A minibinder for YhcF, one mutant at a time

Let us begin with an aspartate. It sat on a helix of our target, the GntR-family DNA-binding transcriptional regulator YhcF, and it formed hydrogen bonds with both a side chain and the backbone of a 73-residue minibinder. All the structures and binding outcomes here were computed rather than measured.

The target sequence: MKVIFDDKQPIFQQVAEVIEDDILNGVYNEGDQIISVSQFSKTSQINPATITKGIALLVNEGILYKKRGMGMYVHEGAKKKIMIKRRDRFYNELVQNLLDEAEKLKLNLNEVIEMIKQKKKELGYDEDNS

The starting binder: GFREMERLVREYKIYYGLDRERQNGFLLAMMLLKFPQGSYHTFALKVPADISEEELDRVISAKLRQVIRIAQQ

That aspartate was Asp22, and its partners were His41 and Thr42 on the binder's third strand. Beside them, binder Tyr40 rested against target Met1, Phe5 and Val18. The binder's first strand reached target Gln39, its second ran past target Met70, Gln33, Ile35 and Phe40, and its second helix covered target Asn25 and Val27. Each mutant was made from, and compared with, the best design so far, which I will call the parent.

1. With M30A + Y40L in place, predicted binding was weaker than for the parent. Binder Met30, on the second strand, had leaned on target Ile35, while Tyr40 had covered the target's Met1, Phe5 and Val18. Both side chains became smaller, and the mutant could not be placed reliably, so we cannot divide the blame.

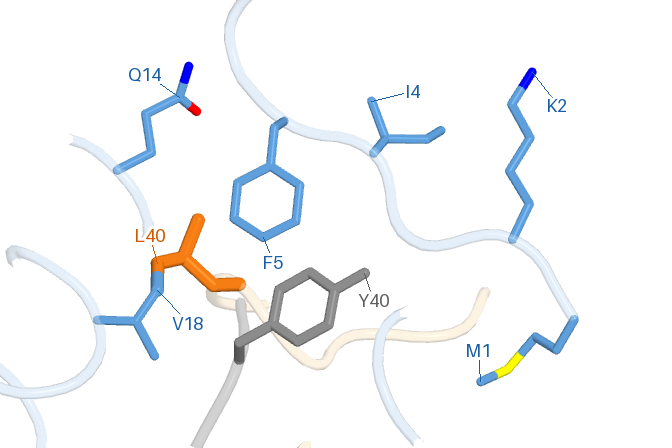
The Y40L substitution near target Met1, Phe5 and Val18, with the old side chain gray, the new one orange and target residues blue. In every panel, a dashed line is a polar contact in that particular model; the text counts only contacts that most of the models share.

2. Binding was evaluated for Y40L alone, which was predicted to hurt it. Again no dependable arrangement emerged. Perhaps this parent needed the tyrosine's reach across the target's nonpolar Met1, Phe5 and Val18.

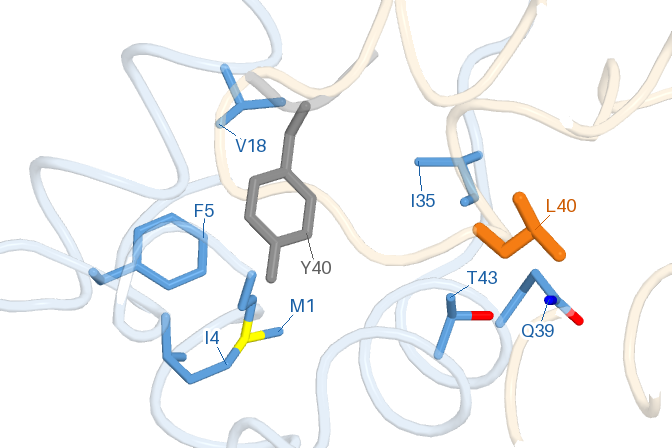
Y40L laid onto the parent's pose, with target Met1, Ile4, Phe5 and Val18.

3. Binding-wise, the Q66N + I70V mutant was predicted to be impaired. On the binder's second helix, Gln66 had grazed target Gly26 and Val27, and Ile70 had rested on target Asn25. Each substitution removed a carbon, which may have left the helix short of the surface, but the mutant's position was too uncertain to tell.

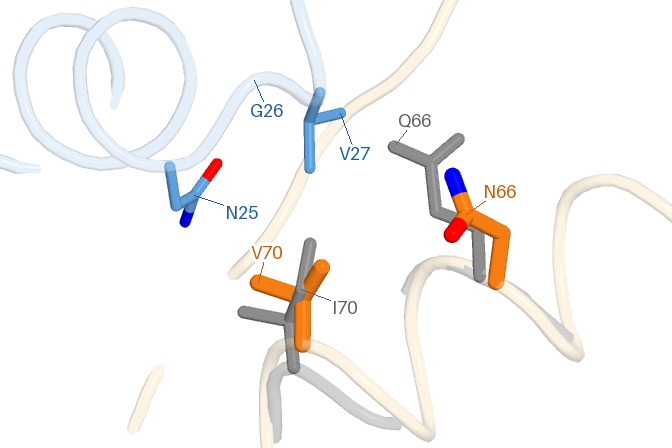
Q66N + I70V beside target Asn25, Gly26 and Val27.

4. By the model's reckoning, L28R was about as good a binder as the parent. The second-strand arginine kept leucine's contact with target Gln33 and hydrogen-bonded to the backbone of target Ile34, while its own backbone bonded to target Gln39. But the binder shifted, and its Thr42 lost hold of target Tyr28 and Ile35. Gains and losses apparently cancelled, and the parent stayed.

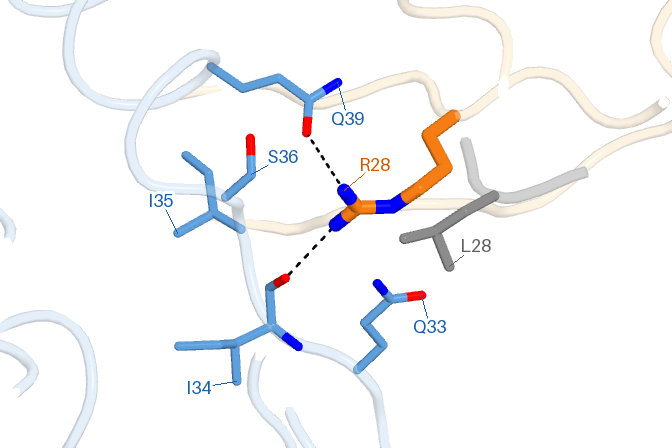
L28R with target Gln33, Ile34 and Gln39.

5. When L18N + Y40F was introduced into the parent, predicted binding was weakened. Binder Leu18, on the first strand, had only brushed target Gln39. Phenylalanine kept a ring for target Phe5 and Val18 but dropped the hydroxyl. With no trustworthy structure of the complex, either substitution could have been responsible.

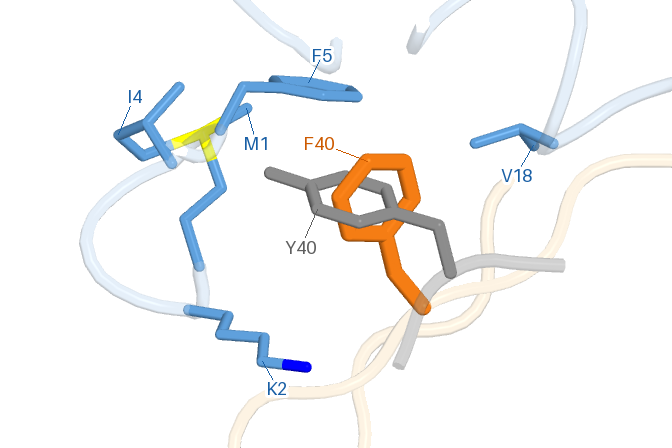
Y40F laid onto the parent's pose, near target Met1, Phe5 and Val18.

6. With K63F in place, computed binding was weaker than for the parent. From the second helix, binder Lys63 had lain against target Val27 and hydrogen-bonded to its backbone. A phenyl ring cannot offer that bond, a plausible cost, although the new contacts could not be established.

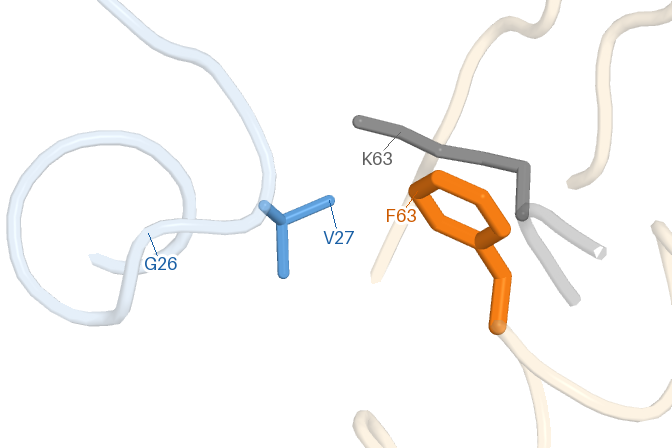
K63F next to target Gly26 and Val27.

7. Binding was evaluated for F26H, which was predicted to help greatly. Binder Phe26, on the second strand, had touched target Met70, whereas histidine made no lasting contact. Elsewhere, binder Thr42 gained target Phe40, while Leu32 lost target Ser44 and Lys34 stopped packing against target Met1. A more polar ring may have suited this spot, but the contacts hardly explained so large a gain. This mutant became the parent.

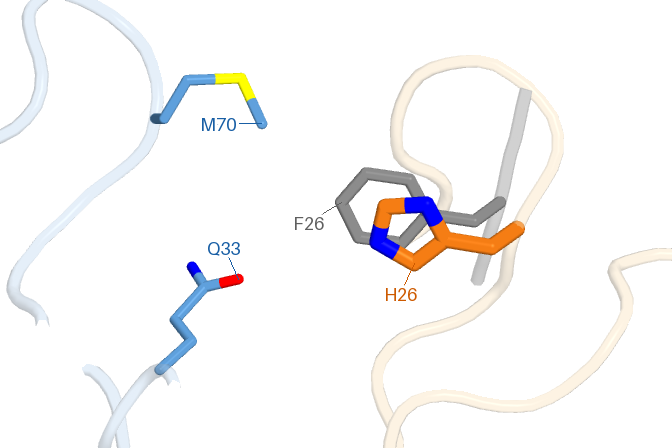
F26H with target Gln33 and Met70.

8. Binding-wise, L28F + M30Y was severely impaired in the prediction. Binder Leu28 had met target Gln33, and Met30 had fitted against target Ile35, Ser36 and Gln39. The mutant found no convincing placement. Rigid rings may have crowded this stretch of the second strand, though neither was tested alone.

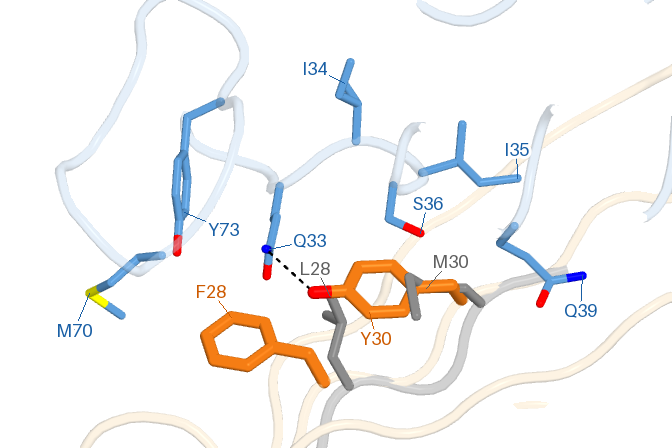
L28F + M30Y facing target Gln33, Ile35, Ser36 and Gln39.

9. By the model's reckoning, Y40L, now on the His26 background, bound about as well as the parent. Leucine kept the contacts with target Phe5 and Val18 and added target Phe40, while binder His41 and Lys63 lost some packing. The cost of removing tyrosine thus seemed to depend on the rest of the binder. The substitution was not kept.

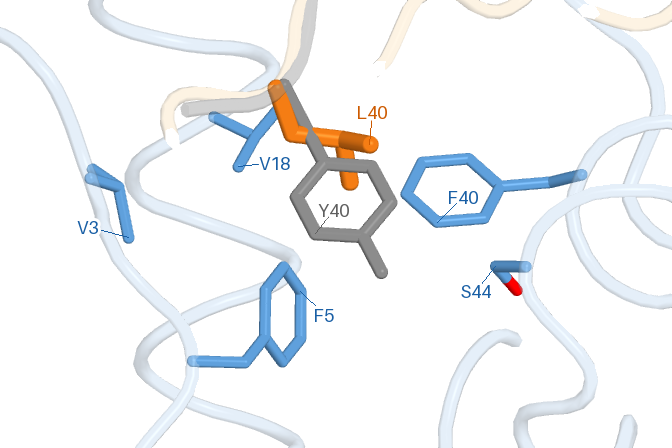
Y40L among target Val3, Phe5, Val18 and Phe40.

10. When G38Y + H41N was introduced, predicted binding was greatly weakened. On the third strand, binder Gly38 had made no regular contact, but His41 had both pressed against and hydrogen-bonded to target Asp22. Asparagine may have fallen short of the aspartate, or tyrosine may have strained a site suited to glycine. The modelled complex was too uncertain to decide.

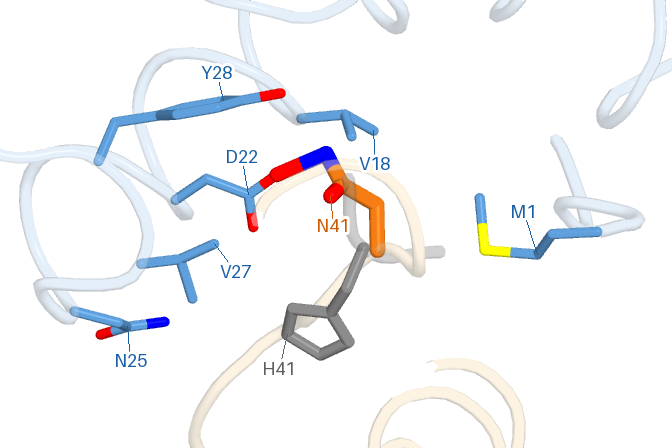
H41N near target Asp22, Asn25 and Tyr28.

11. With Q37Y in place, predicted binding was far weaker than for the parent. Neither residue at this binder loop position held on to the target. Binder Leu32 regained target Ser44 and Thr42 lost target Phe40, small changes that did not account for the drop.

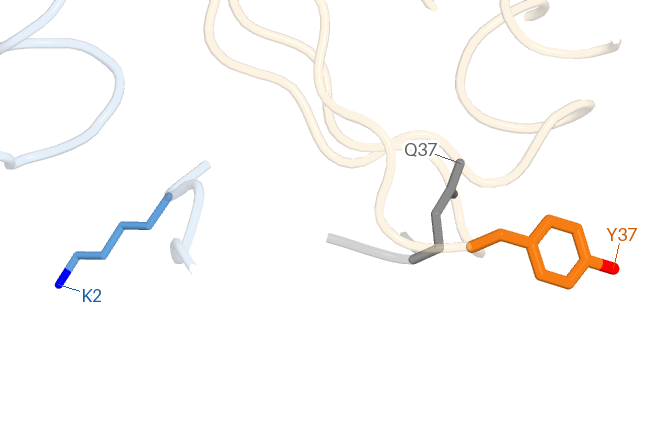
Q37Y with target Lys2.

12. Binding was evaluated for Q37N, which was predicted to hurt it badly. The shorter amide likewise had no steady partner on the target, and no other contacts changed. Since both a larger and a smaller residue fared poorly, glutamine may have mattered to the loop's own shape.

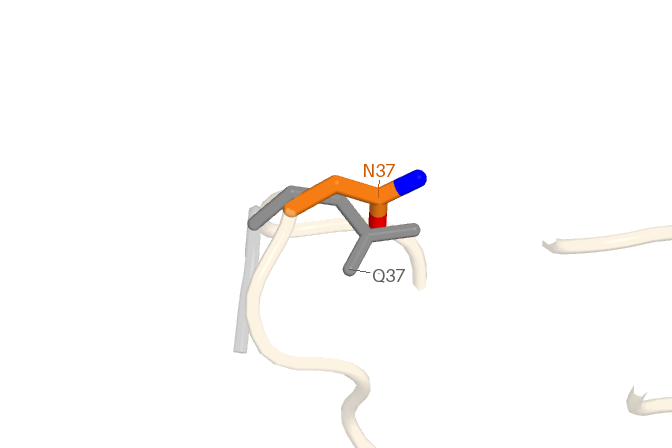
Q37N, with the parent laid onto the mutant's pose and no target residue near enough to draw.

13. Binding-wise, the Y15E mutant was predicted to be improved. On the first strand, binder Tyr15 had rested on target Thr43, whereas glutamate only skimmed target Met1. Farther along, binder Asp19 gained a hydrogen bond to target Gln39 and contact with target Lys42, and binder Glu21 bonded to target Ser36. The benefit was probably indirect, outweighing some packing lost by binder Met30 and Thr42. This became the parent.

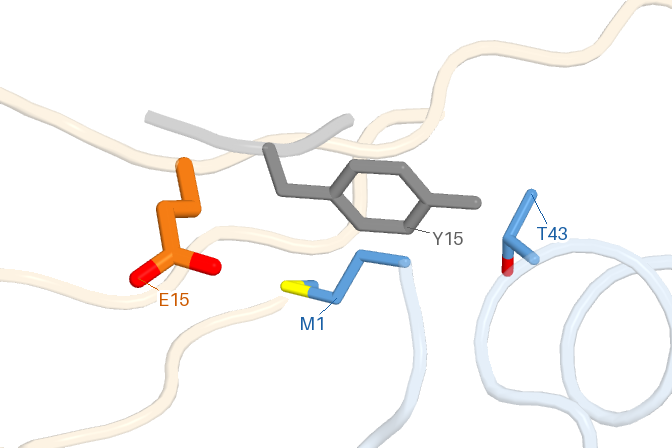
Y15E with target Met1 and Thr43.

14. By the model's reckoning, R20L was a far weaker binder than the parent. Arginine and leucine alike made only glancing contact with target Gln39. However, the first-strand neighbours Asp19 and Glu21 lost packing against target Lys42 and Gln39, respectively, and binder Met30 lost target Thr43. Arginine may have helped hold the strand in position.

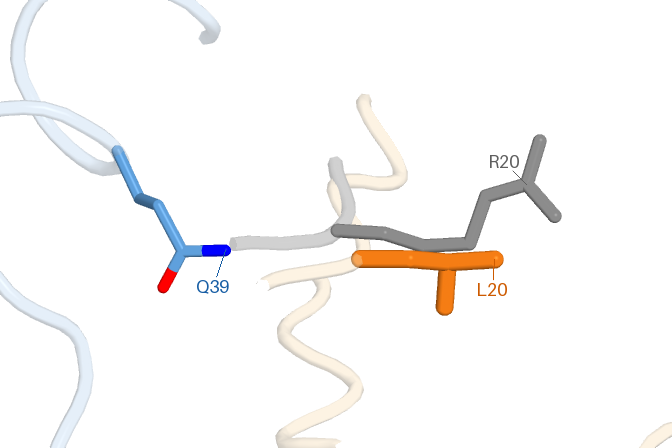
R20L beside target Gln39.

15. When M30A + S39K was introduced, predicted binding was improved. Binder Ala30 still touched target Ile35 and Gln39, though no longer Thr43. On the third strand, where Ser39 had lacked a stable partner, lysine formed a salt bridge with target Asp21. Binder Asp19 now bonded to target Gln39 through its backbone, and Thr42 traded packing on target Tyr28 for Phe40. The charge pair was an attractive explanation, but neither substitution was isolated. Both passed into the new parent.

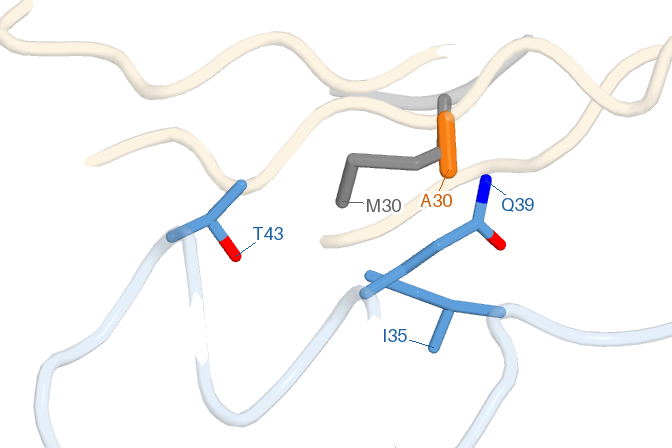
M30A against target Ile35, Gln39 and Thr43.

16. With A30N in place, computed binding was far weaker than for the parent. Asparagine still met target Ile35 and Gln39, but the backbones of binder Asp19 and Leu28 lost their hydrogen bonds to target Gln39, and binder Gln23 lost its bond to target Gln33. Methionine had fitted here, so a polar amide beside the nonpolar isoleucine was a likelier problem than size alone.

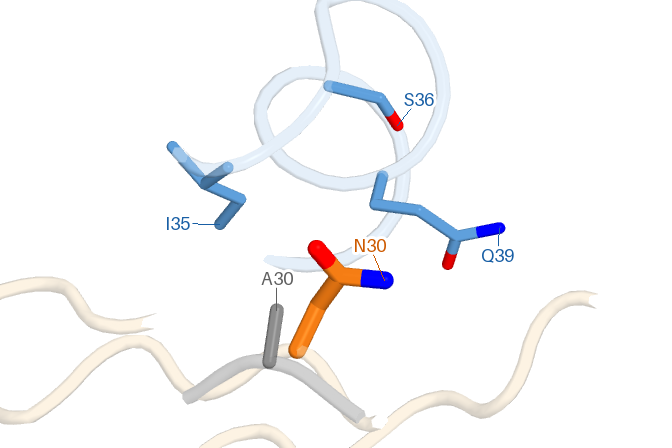
A30N with target Ile35, Ser36 and Gln39.

17. Binding was evaluated for D19A, which was predicted neither to help nor to hurt. Alanine gave up the salt bridge to target Lys42 but preserved the packing and backbone hydrogen bond with target Gln39. That charge pair apparently contributed little, as is common when water competes for the charges. The parent kept Asp19.

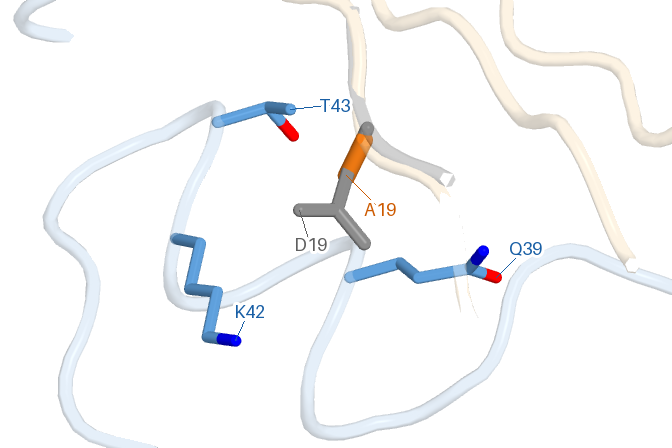
D19A near target Gln39, Lys42 and Thr43.

18. Binding-wise, D19F was impaired in the model. Phenylalanine retained the backbone bond to target Gln39 and lay against both that residue and target Lys42. Because alanine had shed the salt bridge harmlessly, the likelier cause was a large, greasy ring among polar side chains.

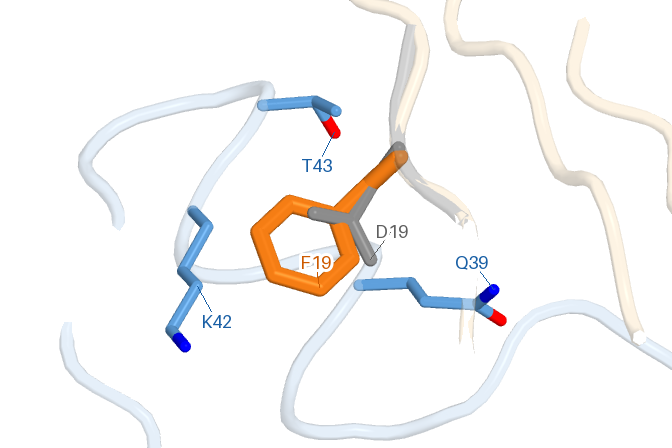
D19F near target Gln39, Lys42 and Thr43.

19. When Y40L was introduced into this parent, predicted binding was left essentially unchanged. Leucine held target Phe5 and Val18 but lost tyrosine's contact with target Val3 and its hydrogen bond to the backbone of target Ile4. Binder Asp19 gained a hydrogen bond to target Gln39. Nonpolar packing seemed sufficient in this background, and the parent stayed.

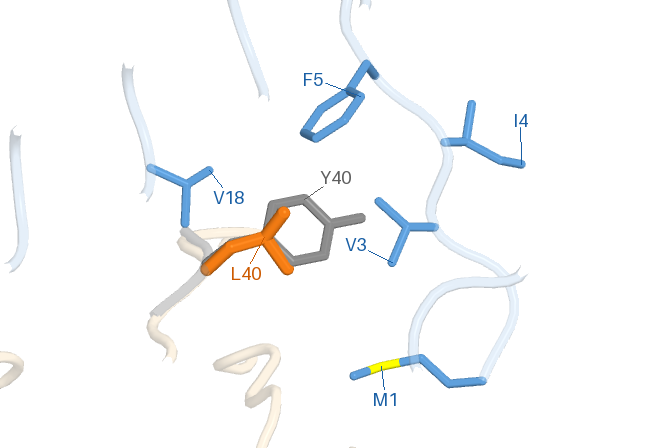
Y40L with target Val3, Ile4, Phe5 and Val18.

The best design overall therefore carried Y15E + F26H + M30A + S39K. It had a confidently modelled interface and was predicted to bind far better than the start.

Its sequence: GFREMERLVREYKIEYGLDRERQNGHLLAAMLLKFPQGKYHTFALKVPADISEEELDRVISAKLRQVIRIAQQ

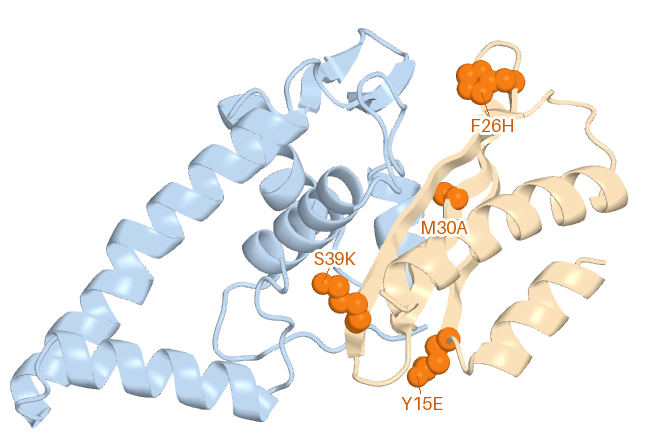
The final complex, with the target pale blue, the binder pale orange and the side chains that differ from the start as orange spheres.

So what did this target want? On the binder's third strand, the predictions favored keeping His41 and Thr42 on target Asp22, with a hydrophobic residue at position 40 over target Phe5 and Val18. Tyrosine served throughout, and leucine only in the later parents. They also favored Lys39 opposite target Asp21 together with Ala30 against target Ile35. Binder Leu32 covered target Phe40, while Lys63, Val67 and Ile70 gathered around target Val27, the lysine bonding to its backbone.

Some preferred residues made little contact themselves: histidine at binder position 26, glutamate at 15, arginine at 20 and glutamine at 37. Position 19 accepted aspartate or alanine, with its backbone bonded to target Gln39. The predictions argued against phenylalanine at binder positions 19 or 63, asparagine at 30, paired aromatic rings at 28 and 30, and shortening 66 and 70 together.